# Substitutions in a nanobody designed against a ricin B lectin domain

The target was a ricin B lectin domain-containing protein from Aspergillaceae.

Target sequence: MMRSYLLAGLFAALCTPTYGLVFHDRLTQEVDGSKLSVLHGVDAETSVKFGSRTDSQTAGWKFDTDGYSDDQAIITPLSSSSTLACAVGSKCKLDLDGHPQVYRVTRVDQTNPIFTLQDVETSLYVSRSSDLNLELTEEQSDSTHFQLEKITGNDA

Starting nanobody, numbered sequentially along the chain: QVQLVETGGGLVQAGGSLRLSCAASGRTSDIYSIAWFRQAPGTEREFVALIVSEDNIAYADSVKGRFVISRDNDKNMAYLQMNSLKSEDTAIYYCGASKDTSSFLGRYPDNYDYWGQGTQVTVSS

Predicted starting complex, target first:
Amino acid sequence: MMRSYLLAGLFAALCTPTYGLVFHDRLTQEVDGSKLSVLHGVDAETSVKFGSRTDSQTAGWKFDTDGYSDDQAIITPLSSSSTLACAVGSKCKLDLDGHPQVYRVTRVDQTNPIFTLQDVETSLYVSRSSDLNLELTEEQSDSTHFQLEKITGNDA
Amino acid sequence: QVQLVETGGGLVQAGGSLRLSCAASGRTSDIYSIAWFRQAPGTEREFVALIVSEDNIAYADSVKGRFVISRDNDKNMAYLQMNSLKSEDTAIYYCGASKDTSSFLGRYPDNYDYWGQGTQVTVSS
């Protein structure tokens, strides 16, 4: 049976492409008893580093899964179209031209909202570096475990 | 303070369609996002679809292209149109509502403050 192809109109409406699959989160880690957020654009337009600020304009990130698997996203500052770009051997930065780099977002704790971010092409983990930047690493550690914190309606 | 009630479940042949409804009552102004989850026996609740607005919708990969979530805030309703149903879609379907903004956590049950009692969907082969 043709599955209700009358439904070409209905099927088109029912198969309407998903709209922007954008999630808004802060990325945090506990570092020596303090909660730090991943900040964008603080020291320089392309900078990405940990700090104590929590305002959405500097700590808010968009996770856009449109066109990818439901656990894969490009990651962009809430306030811009630049993208998180992590190259092997270098600290992560913002790509101001917005070239996509896709990350697999995986939950690693059943109780707390703790996730890893893996570059899909290399399978390397986004990690906190000793100088509080972001870098890619081969192995999971506490430095690769990020808490995703919701952005409330007041900040969005 | 918010009550959710699912309706529209039932028995359907593979390839068929169903439309689920989630009616919200109480302090519905507190609802920011609405989602559908499903649970088959012996499994955990599985994310199906999430809606914040017409421009902010997410689907599980297993239902993309077959299911459509929508929302009518004036009527405090959310809907899940399910097409091309398969036997693996058989489950109890739950709607959940959250007071929080969009979050990647919206794909996980612990994001939701309110739940309905569920409605059974059974897809026969």

All structures and binding changes described here were predicted by computer, not measured in the lab.

## The CDR3 loop

Trial 1 made K99E in the binder's CDR3, and the variant's predicted affinity was lower than that of the starting design. K99 had no steady target contact, yet reversing its charge left the binder without a reliable pose. The contacts did not explain this, and K99 stayed.

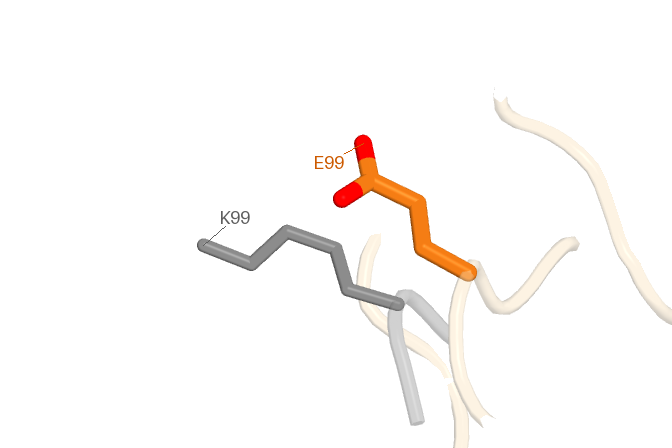
K99E, with the old side chain in gray and the new one in orange; target residues, blue in these close-ups, were too distant to draw. Dashes in these pictures mark polar contacts in a single prediction; a bond that most other predictions lack is treated as absent in the text.

In trial 2, S98D greatly improved predicted binding. The serine had made no lasting contact, whereas the aspartate formed a salt bridge with the target's K150. Pairing an acid with this lysine probably accounted for the gain, and the variant became the best design so far.

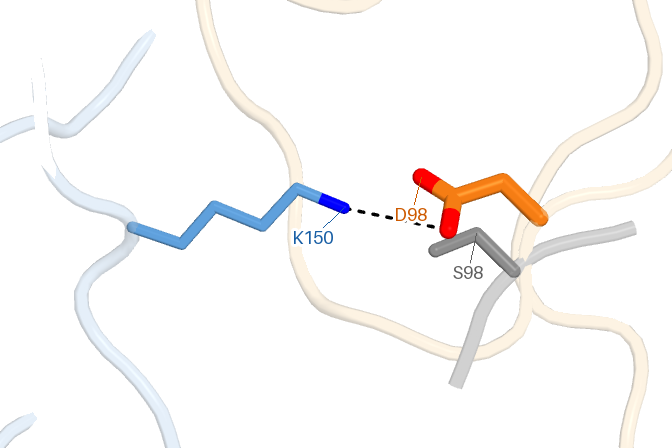
S98D with the target's K150.

Trial 3 set F104H against the best design so far, and its modelled binding was far inferior. F104 had rested against the target's F23, V105, F115 and L148, with its backbone hydrogen-bonded to D25. The histidine variant could not be placed confidently, probably because a smaller, more polar ring suited this hydrophobic patch poorly. F104 was retained.

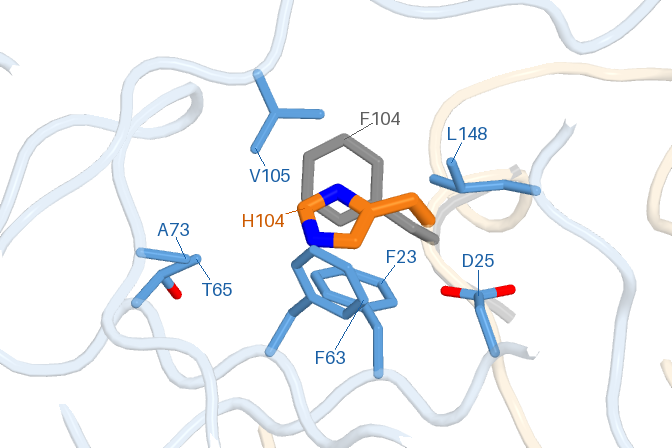
F104H with target residues including F23, D25, F63, V105 and L148.

Trial 4 combined F104Y and R107K in the binder, and the computed affinity was higher. Y104 kept the phenylalanine's contacts and also reached the target's F63. K107, like the arginine, lay against the target's F23 and hydrogen-bonded to the backbone of D70. Fuller coverage of the patch may have helped, but neither substitution was tested alone. Both were carried forward.

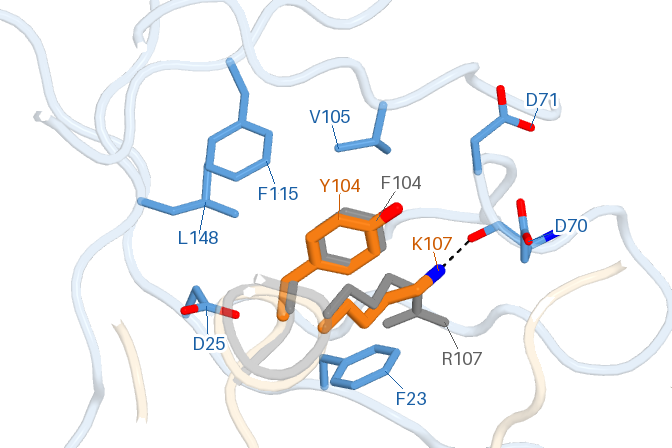
F104Y and R107K with target residues including F23, D25, D70, V105 and F115.

In trial 5, Y108E severely impaired predicted binding and was discarded. Y108 had leaned on the target's R107 and F115, and no dependable pose emerged with glutamate. An acid can pair with arginine, but here it apparently could not replace a ring lying against both neighbours.

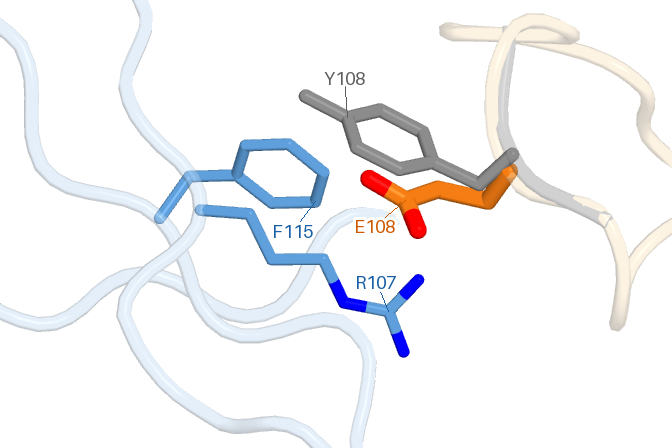
Y108E, laid onto the earlier design's pose, with the target's R107 and F115.

## CDR2 and the other binding loops

Trial 6 tested N56S in CDR2, and its modelled binding was superior to that of the best design so far. N56 had sat against the target's L21, which the shorter serine only grazed. The binder's S102 also lost a hydrogen bond to the backbone of the target's V22. These losses did not explain the improvement, but S56 was kept.

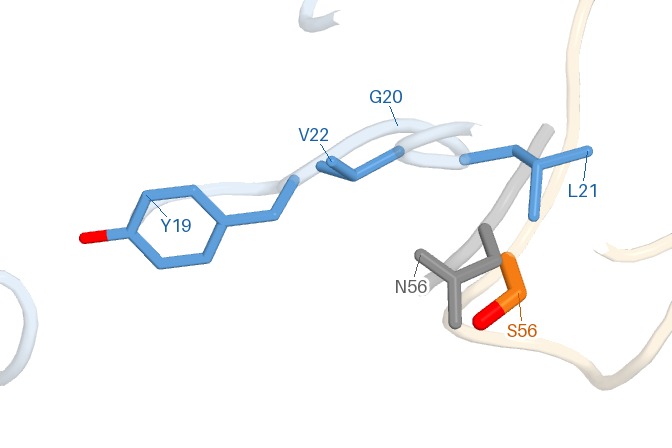
N56S with the target's Y19, G20, L21 and V22.

Trial 7 paired L50E in CDR2 with L105I in CDR3, and predicted affinity was much lower. L50 had contacted the target's L21, and L105 its P113, F115 and K150; the variant had no trustworthy pose. A charge beside L21 or the altered branching of isoleucine could each have disturbed the packing. Both leucines stayed.

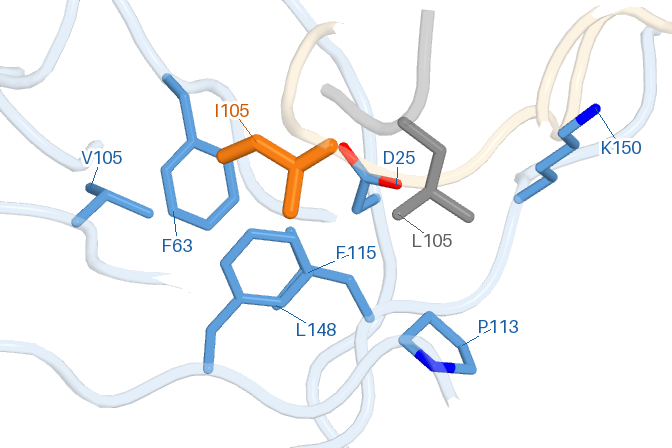
L105I, laid onto the earlier design's pose, with target residues including P113, F115 and K150.

In trial 8, I31D in CDR1 and D55G in CDR2 together improved predicted binding. Position 31 had no steady contact before or after. D55 had brushed the target's Y19 and G20, while glycine made no lasting contact, and the binder's K64 lost its hydrogen bond to the backbone of the target's Y68. The contacts offered no explanation, and the pair entered the best design so far without either earning separate credit.

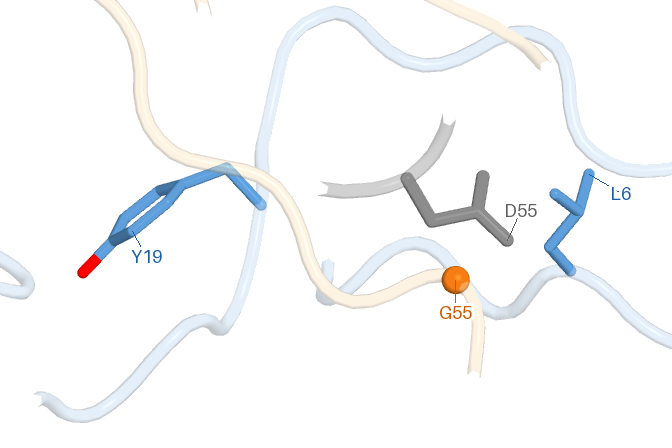
D55G with the target's L6 and Y19.

Trial 9 compared I57T with the best design so far, and modelled binding was about the same. I57 formed a backbone-to-backbone hydrogen bond with the target's L21; threonine preserved it and added one to Y19. Such bonds involve no side-chain atoms, which may explain the tolerance. I57 was left in place.

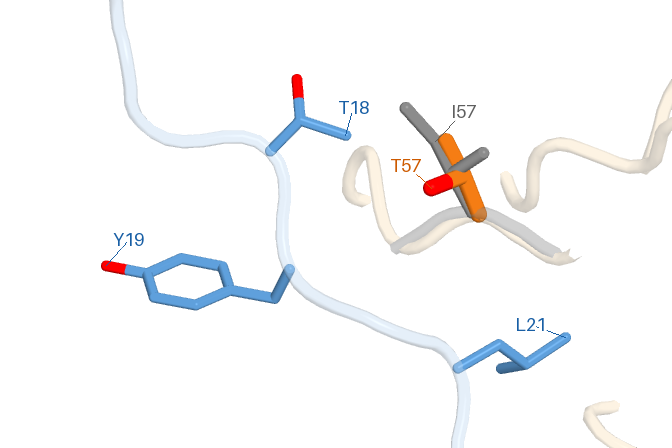
I57T with the target's T18, Y19 and L21.

## CDR3 and CDR2 across the interface

Trial 10 introduced L105F and K107V into CDR3, and computed affinity was far lower. L105 had nestled against the target's P113, F115 and K150, and K107 had touched F23 and hydrogen-bonded to the D70 backbone. The variant's placement was uncertain. Phenylalanine added bulk and valine's side chain could not donate a hydrogen bond, so either might have contributed. Neither was kept.

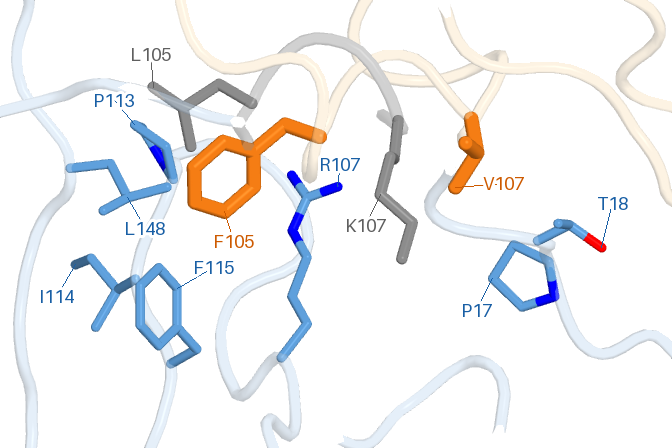
L105F and K107V with target residues including R107, P113, F115 and L148.

In trial 11, S56N in CDR2 with D110E in CDR3 strongly impaired predicted binding, and both were dropped. Position 56 still contacted the target's L21, and E110 preserved the aspartate's salt bridge with the target's R107. The binder's I57 lost its backbone bond to L21, although L50 gained contact with the target's F23 and K64 bonded to Y68 again. Trial 6 had also favored serine over asparagine, so the longer acid could not be blamed alone.

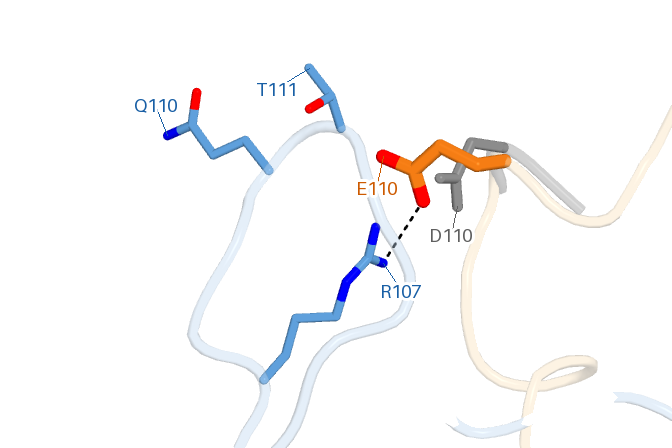
D110E with the target's R107, Q110 and T111.

Trial 12 set L105P against the best design so far, and its modelled binding was far inferior. Proline gave up the leucine's contacts with the target's P113, F115 and K150, making a backbone hydrogen bond to the target's R107 instead. The binder shifted: its D31 and S56 gained bonds to K150 and V22, respectively, but I57 lost its bond to L21 and D61 lost contacts with S69 and D70. The leucine, which seemed to help hold the binder in position, was retained.

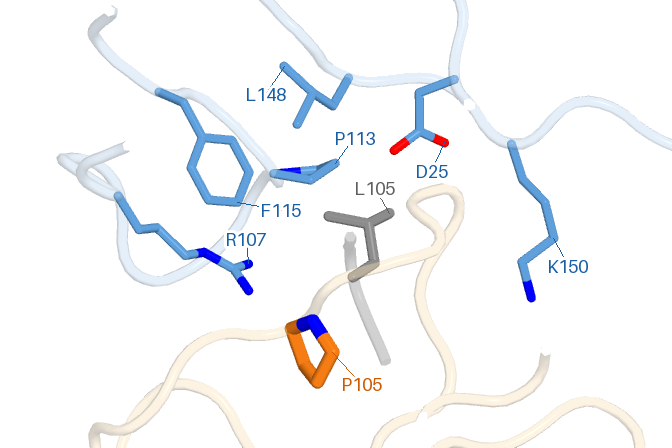
L105P with target residues including R107, P113, F115 and K150.

Trial 13 made L105F alone, and predicted affinity was lower, so it was not adopted. The ring still met the target's P113 and F115 but contacted R107 in place of K150, suggesting that shape mattered as well as hydrophobicity. The drop was milder than in trial 10, implying that K107V had added to that loss.

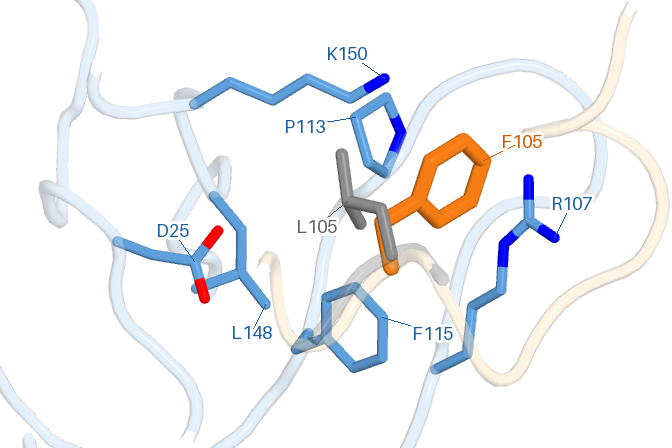
L105F with target residues including R107, P113, F115 and K150.

In trial 14, G55L in CDR2 with T101Q in CDR3 impaired predicted binding. Leucine only skimmed the target's G20, where glycine had made no steady contact, and glutamine lost the threonine's packing against K150. The binder's S56 also left L21, while L50 gained F23 and K64 bonded to Y68. The lost packing may have mattered, but the substitutions were not separated, and both were discarded.

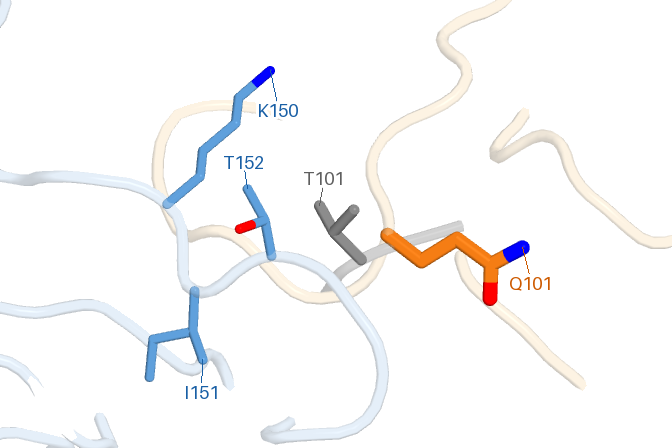
T101Q with the target's K150, I151 and T152.

Trial 15 tested V52I in CDR2 with Y104P in CDR3, and modelled binding was far inferior. V52 had contacted the target's L21. Y104 had covered the hydrophobic patch and hydrogen-bonded to D25 and the D70 backbone. The variant had no reliable pose. Proline lacks both an aromatic ring and a backbone NH, making it the likelier cause, though V52I was never isolated. Neither was kept.

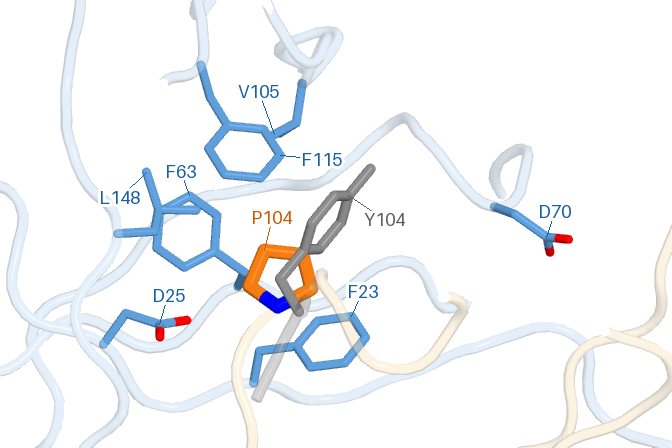
Y104P with target residues including F23, D25, D70, V105, F115 and L148.

## The resulting complex

The best design overall came from trial 8 and carried I31D, D55G, N56S, S98D, F104Y and R107K. Its interface was modelled with confidence, and its predicted binding was far better than that of the starting design.

Final sequence: QVQLVETGGGLVQAGGSLRLSCAASGRTSDDYSIAWFRQAPGTEREFVALIVSEGSIAYADSVKGRFVISRDNDKNMAYLQMNSLKSEDTAIYYCGADKDTSSYLGKYPDNYDYWGQGTQVTVSS

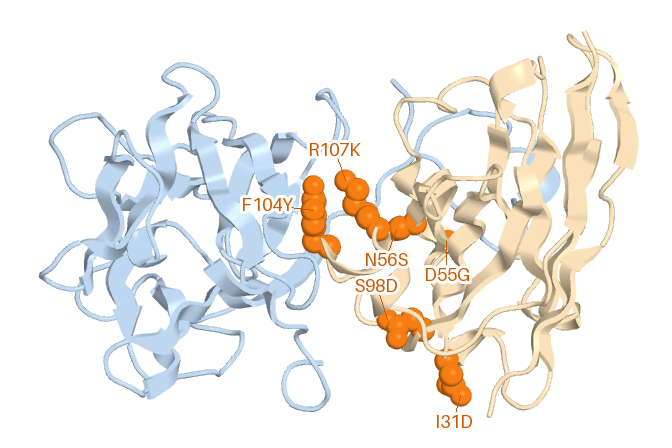
The whole final complex, with the target in pale blue, the binder in pale orange and the side chains that differ from the start as orange spheres.

## What this target wants from a binder

The predictions favored a CDR3 that covered the target's hydrophobic patch, with phenylalanine or tyrosine at binder position 104 against F23, V105, F115 and L148, leucine at 105 against P113, F115 and K150, and tyrosine at 108 against R107 and F115. Around this core, they favored an aspartate at 98 to pair with the target's K150 and a long hydrogen-bond donor, lysine or arginine, at 107 to reach the D70 backbone. The best design also retained a salt bridge from its D110 to the target's R107.

In CDR2, the binder's L50, V52, S56 and A58 gathered around the target's L21, with serine preferred to asparagine at 56. Position 57 bonded through its backbone and accepted isoleucine or threonine.

The predictions argued against histidine at 104, proline or phenylalanine at 105, glutamate at 99 or 108, and probably proline at 104 and valine at 107.